# Designing a minibinder for a bacterial large polyvalent protein-associated domain-containing protein

The target is a bacterial large polyvalent protein-associated domain-containing protein, or possibly one domain of it.

Target sequence: MEINNDKFEEIKNRAKDFYDKLDKIKCPYLGKDVHFNEEGFSHLLSKSWNRGRSLAEQYTRLKILPKMIEIIKLSHTLQEYDERQIFVRQKINSRWEKSLKMVRYYVFIALLKDYNFRLKIVIKEIEGGQPFFWSVYPSWKVIEDGNGNKKKIFYSGNLEED

Starting binder sequence: QELASKEQIQILLDKFKDVIEDLMKNPTEEDAEKFDKYLDVYFIFATTGKVTVEQLKKADIIQ

Modelled complex:
Amino acid sequence: MEINNDKFEEIKNRAKDFYDKLDKIKCPYLGKDVHFNEEGFSHLLSKSWNRGRSLAEQYTRLKILPKMIEIIKLSHTLQEYDERQIFVRQKINSRWEKSLKMVRYYVFIALLKDYNFRLKIVIKEIEGGQPFFWSVYPSWKVIEDGNGNKKKIFYSGNLEED
Amino acid sequence: QELASKEQIQILLDKFKDVIEDLMKNPTEEDAEKFDKYLDVYFIFATTGKVTVEQLKKADIIQ
């Protein structure tokens, strides 16, 4: 029997209730507490403000979320890292100003790299702020047949959108 | 209890990947139940480094 919209909304609401009750969690690799905010939860549902994920993709991410949160406590070894600079606008003395800030993405996994299937959790940190939960998704090694036509379902390599 | 071999762990991972792909095509309650079972066993392995043959059998991953 297919999972209908009513069942999906129930799963999303349970995941939101779980997420909203989370306290910060120390990540051993970072030596810092990881926070859980609205942006992190919303990113499970959409890549950006106008690029919603399919319901099937949202379902998968929401189902793995509670267990992947527990992986943060065990994350001693960084799997992937990326960084980029963004301009942010902030109000200083009644004037809007731009400042350049570094954004860092830290990826941890629940399984060793020797396997071609993994579950990943991404922590995002904007300069001057605390690290926060950004994403969870499954990932597997795609074997190309020489044409490069394999489509990756959950991830593209762009940690802002994955 | 007998610990799962590397080959048996790979069976778990392959089946978990397959059910995720099936859910992405057409989410069904049957595949959702498989997903939950496989996820539970996956996290036993991921957090402890060990999973038993009996745990794999109970989740219908191996015979």

However plausible they look, all the structures and binding effects here are computed, not measured.

## The loop between the binder's helices

What happens to binding when the binder's Pro27 is changed to Leu?

Result: Binding probably improves, and this variant becomes the running best. Pro27, in the loop, touches target Ile3 and forms a backbone hydrogen bond with it. Leucine keeps both interactions and also reaches target Leu55, Ala56 and Tyr59, while binder Leu23 comes against Tyr59. The longer side chain seems to cover a hydrophobic patch that proline cannot reach.

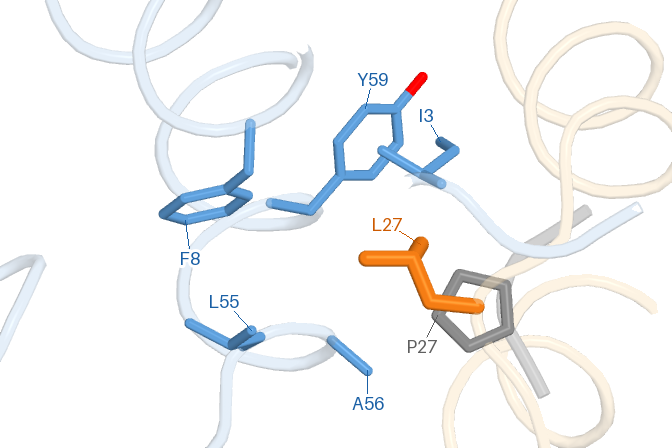
Pro27 to Leu near target Ile3, Leu55, Ala56 and Tyr59, with the old side chain gray, the new one orange and target residues blue. Only one of the repeated predictions is pictured each time, with dashes for its possible hydrogen bonds; the text counts only contacts that most of the models share.

How does predicted affinity change with Leu23 to Arg and Leu27 to Gly?

Result: Predicted affinity falls, so Leu23 and Leu27 stay. Arg23, in helix 1, still meets target Tyr59 and adds Ile3, but Gly27 gives up leucine's packing and backbone hydrogen bond. Binder Glu29 also loses its backbone bond to target Met1. A loosened loop is a likely cause, although the arginine may contribute.

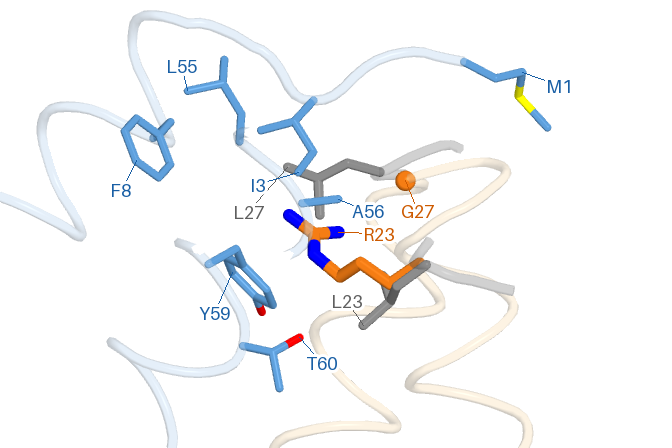
Leu23 to Arg and Leu27 to Gly near target Ile3, Leu55, Ala56 and Tyr59.

## Polar positions along the helices and loop

Is the Thr47 to Phe variant predicted to be the better binder?

Result: No, it is predicted to be comparable and is not kept. Thr47, in helix 2, only grazes target Ile71, whereas phenylalanine lies against target Glu70, Ile71 and Leu74. Binder Phe43 loses Ile71 at the same time, so the new ring may partly trade one contact for another.

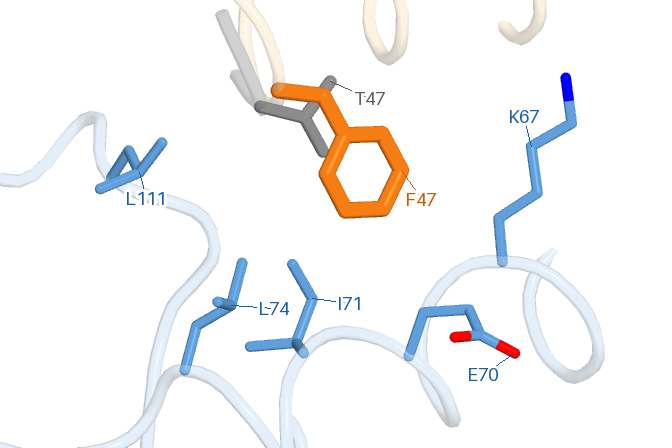
Thr47 to Phe near target Glu70, Ile71 and Leu74.

Does Lys17 to Arg make this a better binder?

Result: No, it is predicted to be no different, and Lys17 stays. From helix 1, both side chains rest against target Phe117 and Trp140. Each offers a long hydrocarbon stem and a positive tip, chemistry that suits aromatic rings and may make them interchangeable here.

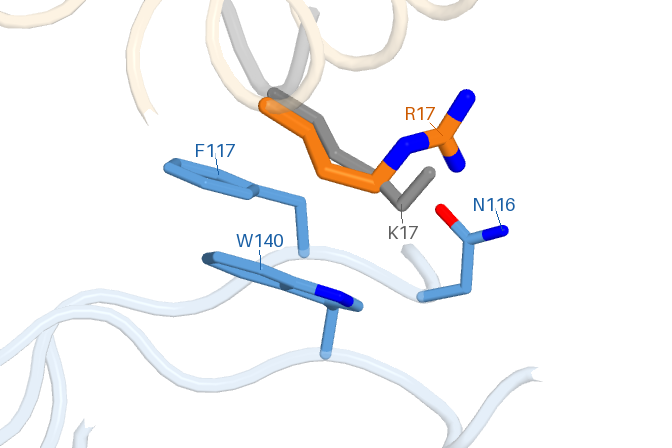
Lys17 to Arg beside target Asn116, Phe117 and Trp140.

Is the Asn26 to Arg variant a poorer binder than the running best?

Result: No, it is computed to be equivalent, and it is set aside. Asn26, in the loop, makes little contact with target Glu2, while arginine lies against it and forms a salt bridge. Such a pair near the end of the target chain may gain little over interacting with water.

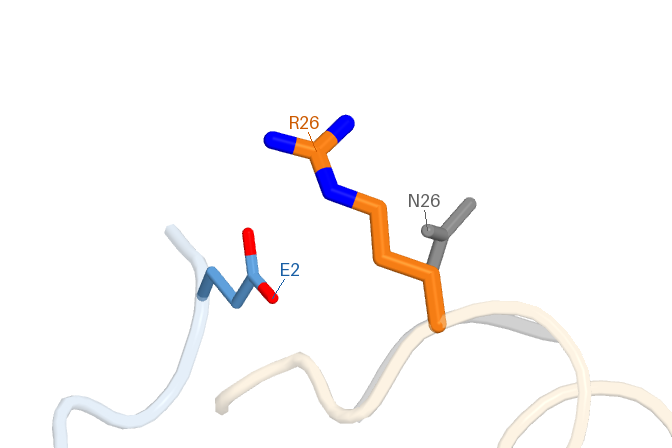
Asn26 to Arg beside target Glu2.

Does the variant with Asp36 to Tyr and Phe45 to Trp lose or gain affinity?

Result: It is predicted to lose a great deal and is dropped. In helix 2 of the running best, Asp36 forms a salt bridge with target Lys63, and Phe45 sits against target Leu111 and Tyr115. The variant cannot be placed reliably on the target, so its contacts are unknown. Lost charge or added bulk could be responsible, and this trial cannot separate the mutations.

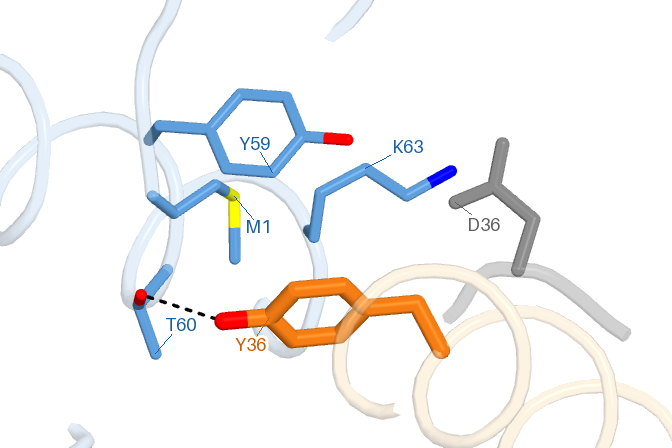
Asp36 to Tyr near target Tyr59, Thr60 and Lys63.

What happens to binding when the binder carries Lys17 to Phe?

Result: Binding probably deteriorates, so lysine remains. Phenylalanine keeps target Phe117 and Trp140 and adds Lys150 and Ile153, while binder Ile20 loses Trp140. Since arginine is tolerated, this position may prefer a flexible, positive side chain to a rigid ring that can disturb its neighbour's packing.

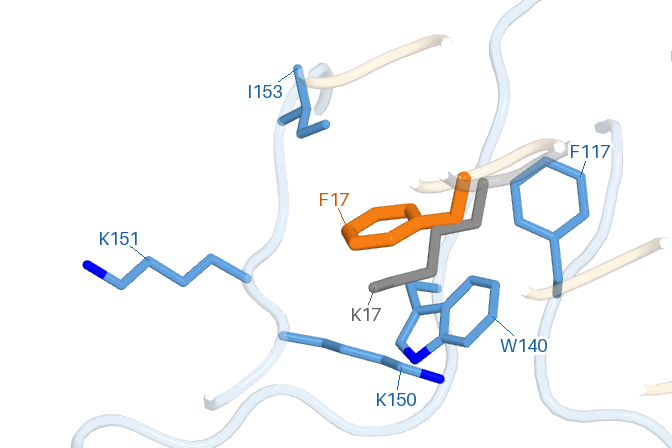
Lys17 to Phe among target Phe117, Trp140, Lys150 and Ile153.

What change in predicted affinity results from Asp36 to Leu?

Result: Predicted affinity falls sharply, and Asp36 stays. Leucine is close to aspartate in size but cannot form the salt bridge with target Lys63, and again no dependable bound structure emerges. Changing this position alone is enough for a large predicted loss. Tyrosine also removes the charge, which suggests that the pairing with Lys63 matters.

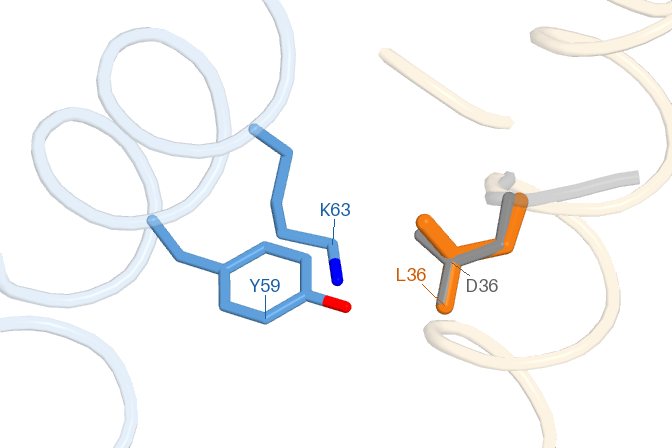
Asp36 to Leu near target Tyr59 and Lys63, with the variant laid onto the earlier design's pose.

## Helix 1 and its partners in helix 2

Is the variant with Leu13 to Met and Asp40 to Glu predicted to bind better?

Result: No, it is predicted to be comparable, and neither mutation is kept. Met13, in helix 1, retains leucine's contacts with target Tyr115 and Phe117 but loses Leu111. Glu40, in helix 2, preserves the salt bridge to target Lys67. Both mutations conserve the side chain's character, which probably explains the level outcome.

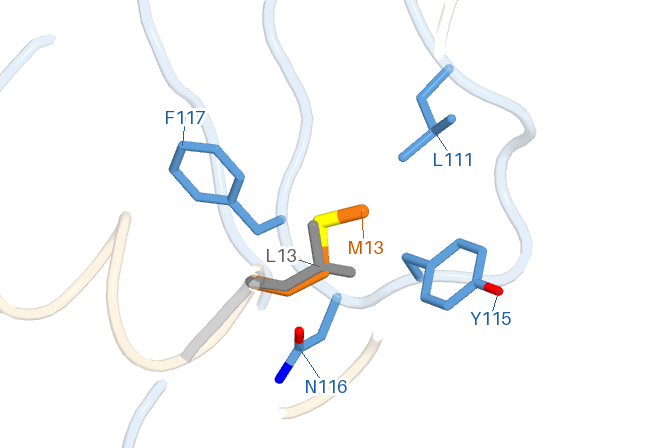
Leu13 to Met near target Leu111, Tyr115 and Phe117.

Does Ile9 to Val make the design a better binder?

Result: No, predicted binding is about the same, and Ile9 stays. Both residues touch target Tyr115 from early in helix 1. Valine is a carbon smaller but similarly branched and hydrophobic, and that appears to be enough.

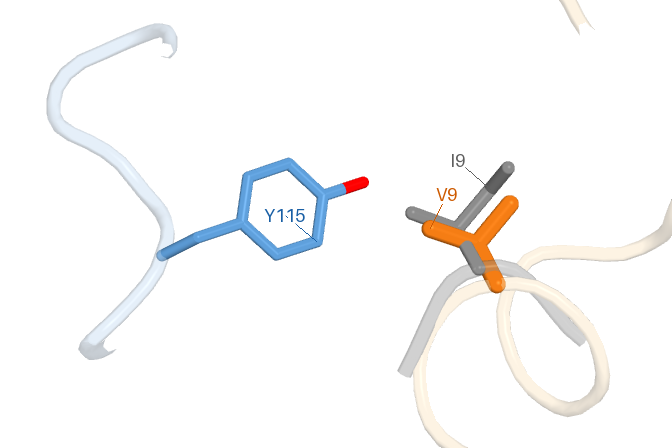
Ile9 to Val beside target Tyr115.

Is the variant with Glu21 to Val and Glu29 to Trp a poorer binder than the running best?

Result: No, it is predicted to be equivalent, and both glutamates remain. Val21, in helix 1, touches target Trp140 as glutamate does. At the start of helix 2, Trp29 keeps the backbone hydrogen bond to target Met1 but exchanges a salt bridge with target Lys7 for packing against Met1, Ile3 and Lys7. The new packing may offset the lost charge pair.

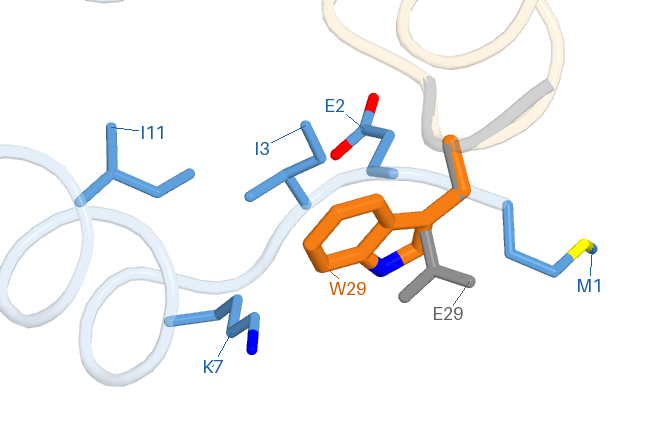
Glu29 to Trp near target Met1, Ile3 and Lys7.

Do Ile20 to Leu and Leu23 to Val together cost or add affinity?

Result: They are predicted to cost affinity and are discarded. In helix 1, Ile20 nestles against target Phe117, Pro138, Trp140 and Phe154, and leucine swaps Phe154 for Thr60. The shorter Val23 no longer leans on target Tyr59, and binder Leu27 loses target Leu55. Shape seems to matter as well as hydrophobicity, though either mutation could be responsible.

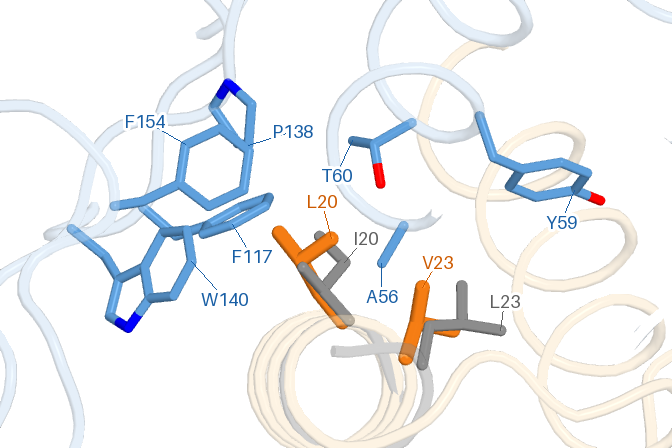
Ile20 to Leu and Leu23 to Val near target Tyr59, Thr60, Phe117, Trp140 and Phe154.

What happens to binding with Leu23 to Trp and Met24 to Tyr?

Result: Binding probably deteriorates, so the running best is unchanged. Trp23 keeps target Tyr59, adds Ile3 and Ala56, and hydrogen bonds to the Ala56 backbone. Tyr24 retains methionine's contacts except target Glu57. Nearby, binder Leu27 loses target Leu55 and binder Ala32 loses Tyr59, suggesting that one or both rings crowd the end of helix 1.

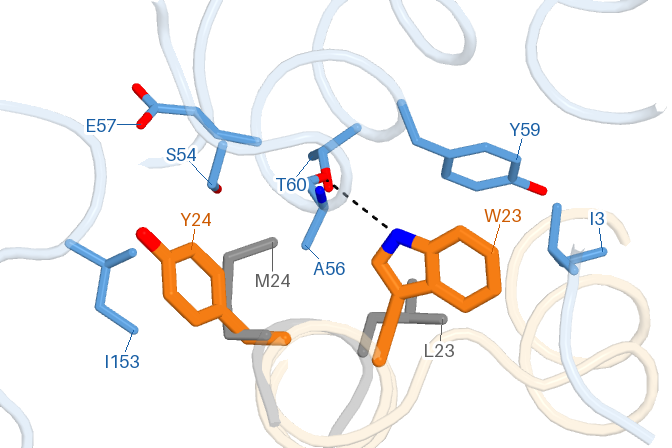
Leu23 to Trp and Met24 to Tyr near target Ile3, Ala56, Glu57 and Tyr59.

## The surfaces around target Tyr115 and Lys67

How does predicted affinity respond to Leu13 to Ala and Phe43 to Ser?

Result: Predicted affinity rises, and the variant becomes the running best with both mutations. Ala13 gives up most of leucine's contact with target Leu111, Tyr115 and Phe117. Ser43, in helix 2, only brushes target Lys67, where phenylalanine covers Lys67, Met68 and Ile71. Binder Tyr42 also loses a hydrogen bond to the backbone of target Leu119.

These losses do not explain the gain. However, binder Gln10 and Lys17 now hydrogen bond to the backbones of target Tyr115 and Asn116, respectively. Less bulk may let helix 1 settle against that target loop, but neither mutation can be credited alone.

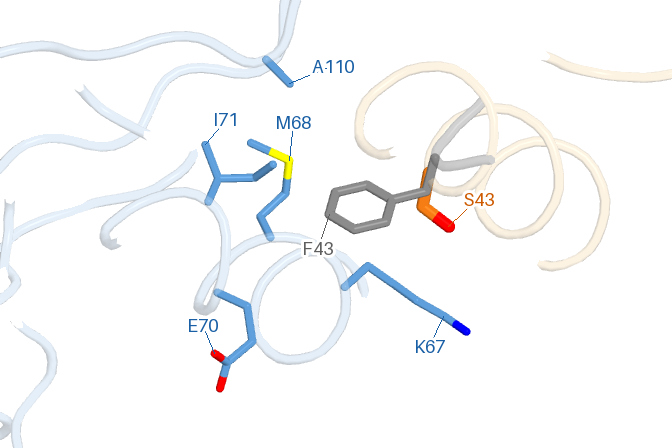
Phe43 to Ser near target Lys67, Met68 and Ile71.

Is the variant with Lys6 to Pro and Lys17 to Arg predicted to be the better binder?

Result: No, it is predicted to be comparable, and both lysines stay. Pro6, early in helix 1, loses most of lysine's contact with target Tyr115, apparently at little cost. Arg17 keeps the hydrogen bond to the target Asn116 backbone and the packing on Phe117 and Trp140, again standing in for lysine.

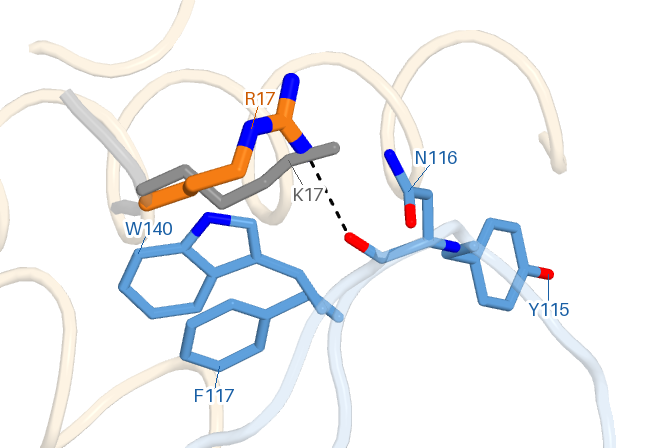
Lys17 to Arg near target Tyr115, Asn116, Phe117 and Trp140.

Do Ala32 to Leu and Leu39 to Phe make this a better binder?

Result: No, they are predicted to make it a far worse one, and they are dropped. In helix 2, Leu32 adds target Ile3 to alanine's contact with Tyr59, while Phe39 keeps target Ile64 and Lys67 but loses Lys63. Binder Asn26 loses a hydrogen bond to target Glu2, Leu27 loses Tyr59, and Glu29 loses its salt bridge to Lys7. Extra bulk at either position may unseat the loop.

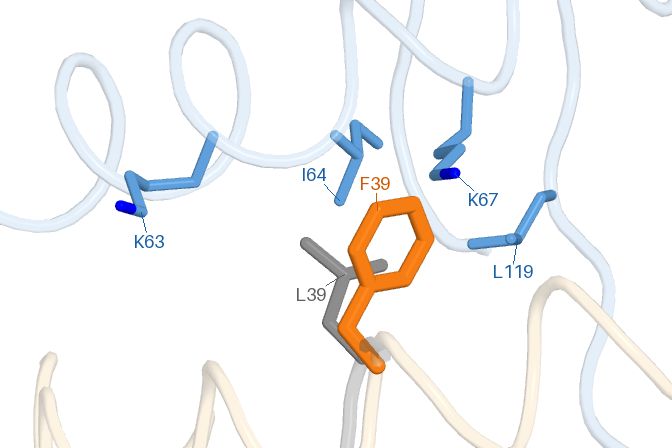
Leu39 to Phe near target Lys63, Ile64 and Lys67.

## The finished design

The best design overall carries Pro27 to Leu, Leu13 to Ala and Phe43 to Ser. It is predicted to bind far better than the starting binder, and its interface is modelled with confidence.

Final sequence: QELASKEQIQILADKFKDVIEDLMKNLTEEDAEKFDKYLDVYSIFATTGKVTVEQLKKADIIQ

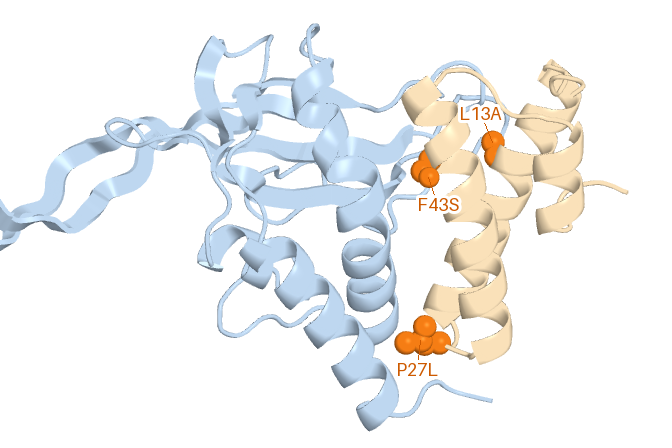
The final complex, with the target pale blue, the binder pale orange and the side chains that differ from the start as orange spheres.

## What this target wants from a binder

The predictions favor a hydrophobic side chain such as leucine at binder position 27, covering target Ile3, Leu55, Ala56 and Tyr59. They favor aspartate at 36, opposite target Lys63, and accept either acid at 40, opposite Lys67. Position 17 suits lysine or arginine, lying on target Phe117 and Trp140 and bonding to the Asn116 backbone. Small residues at 13 and 43 are favored as a pair.

The modelled interface also rests on binder Ile20, Met24, Ala32 and Leu39, which were changed only in pairs, and on Phe35 and Tyr42, which were never varied. Positions 6, 9, 21, 26, 29 and 47 tolerate the substitutions tried.

The predictions argue against removing the charge at 36, placing phenylalanine at 17, or enlarging 32 and 39 together. They also disfavor every pair that replaces Leu23, including the one with glycine at 27. Added bulk is favored where it reaches uncovered hydrophobic surface, and best avoided where it displaces a neighbour's contacts.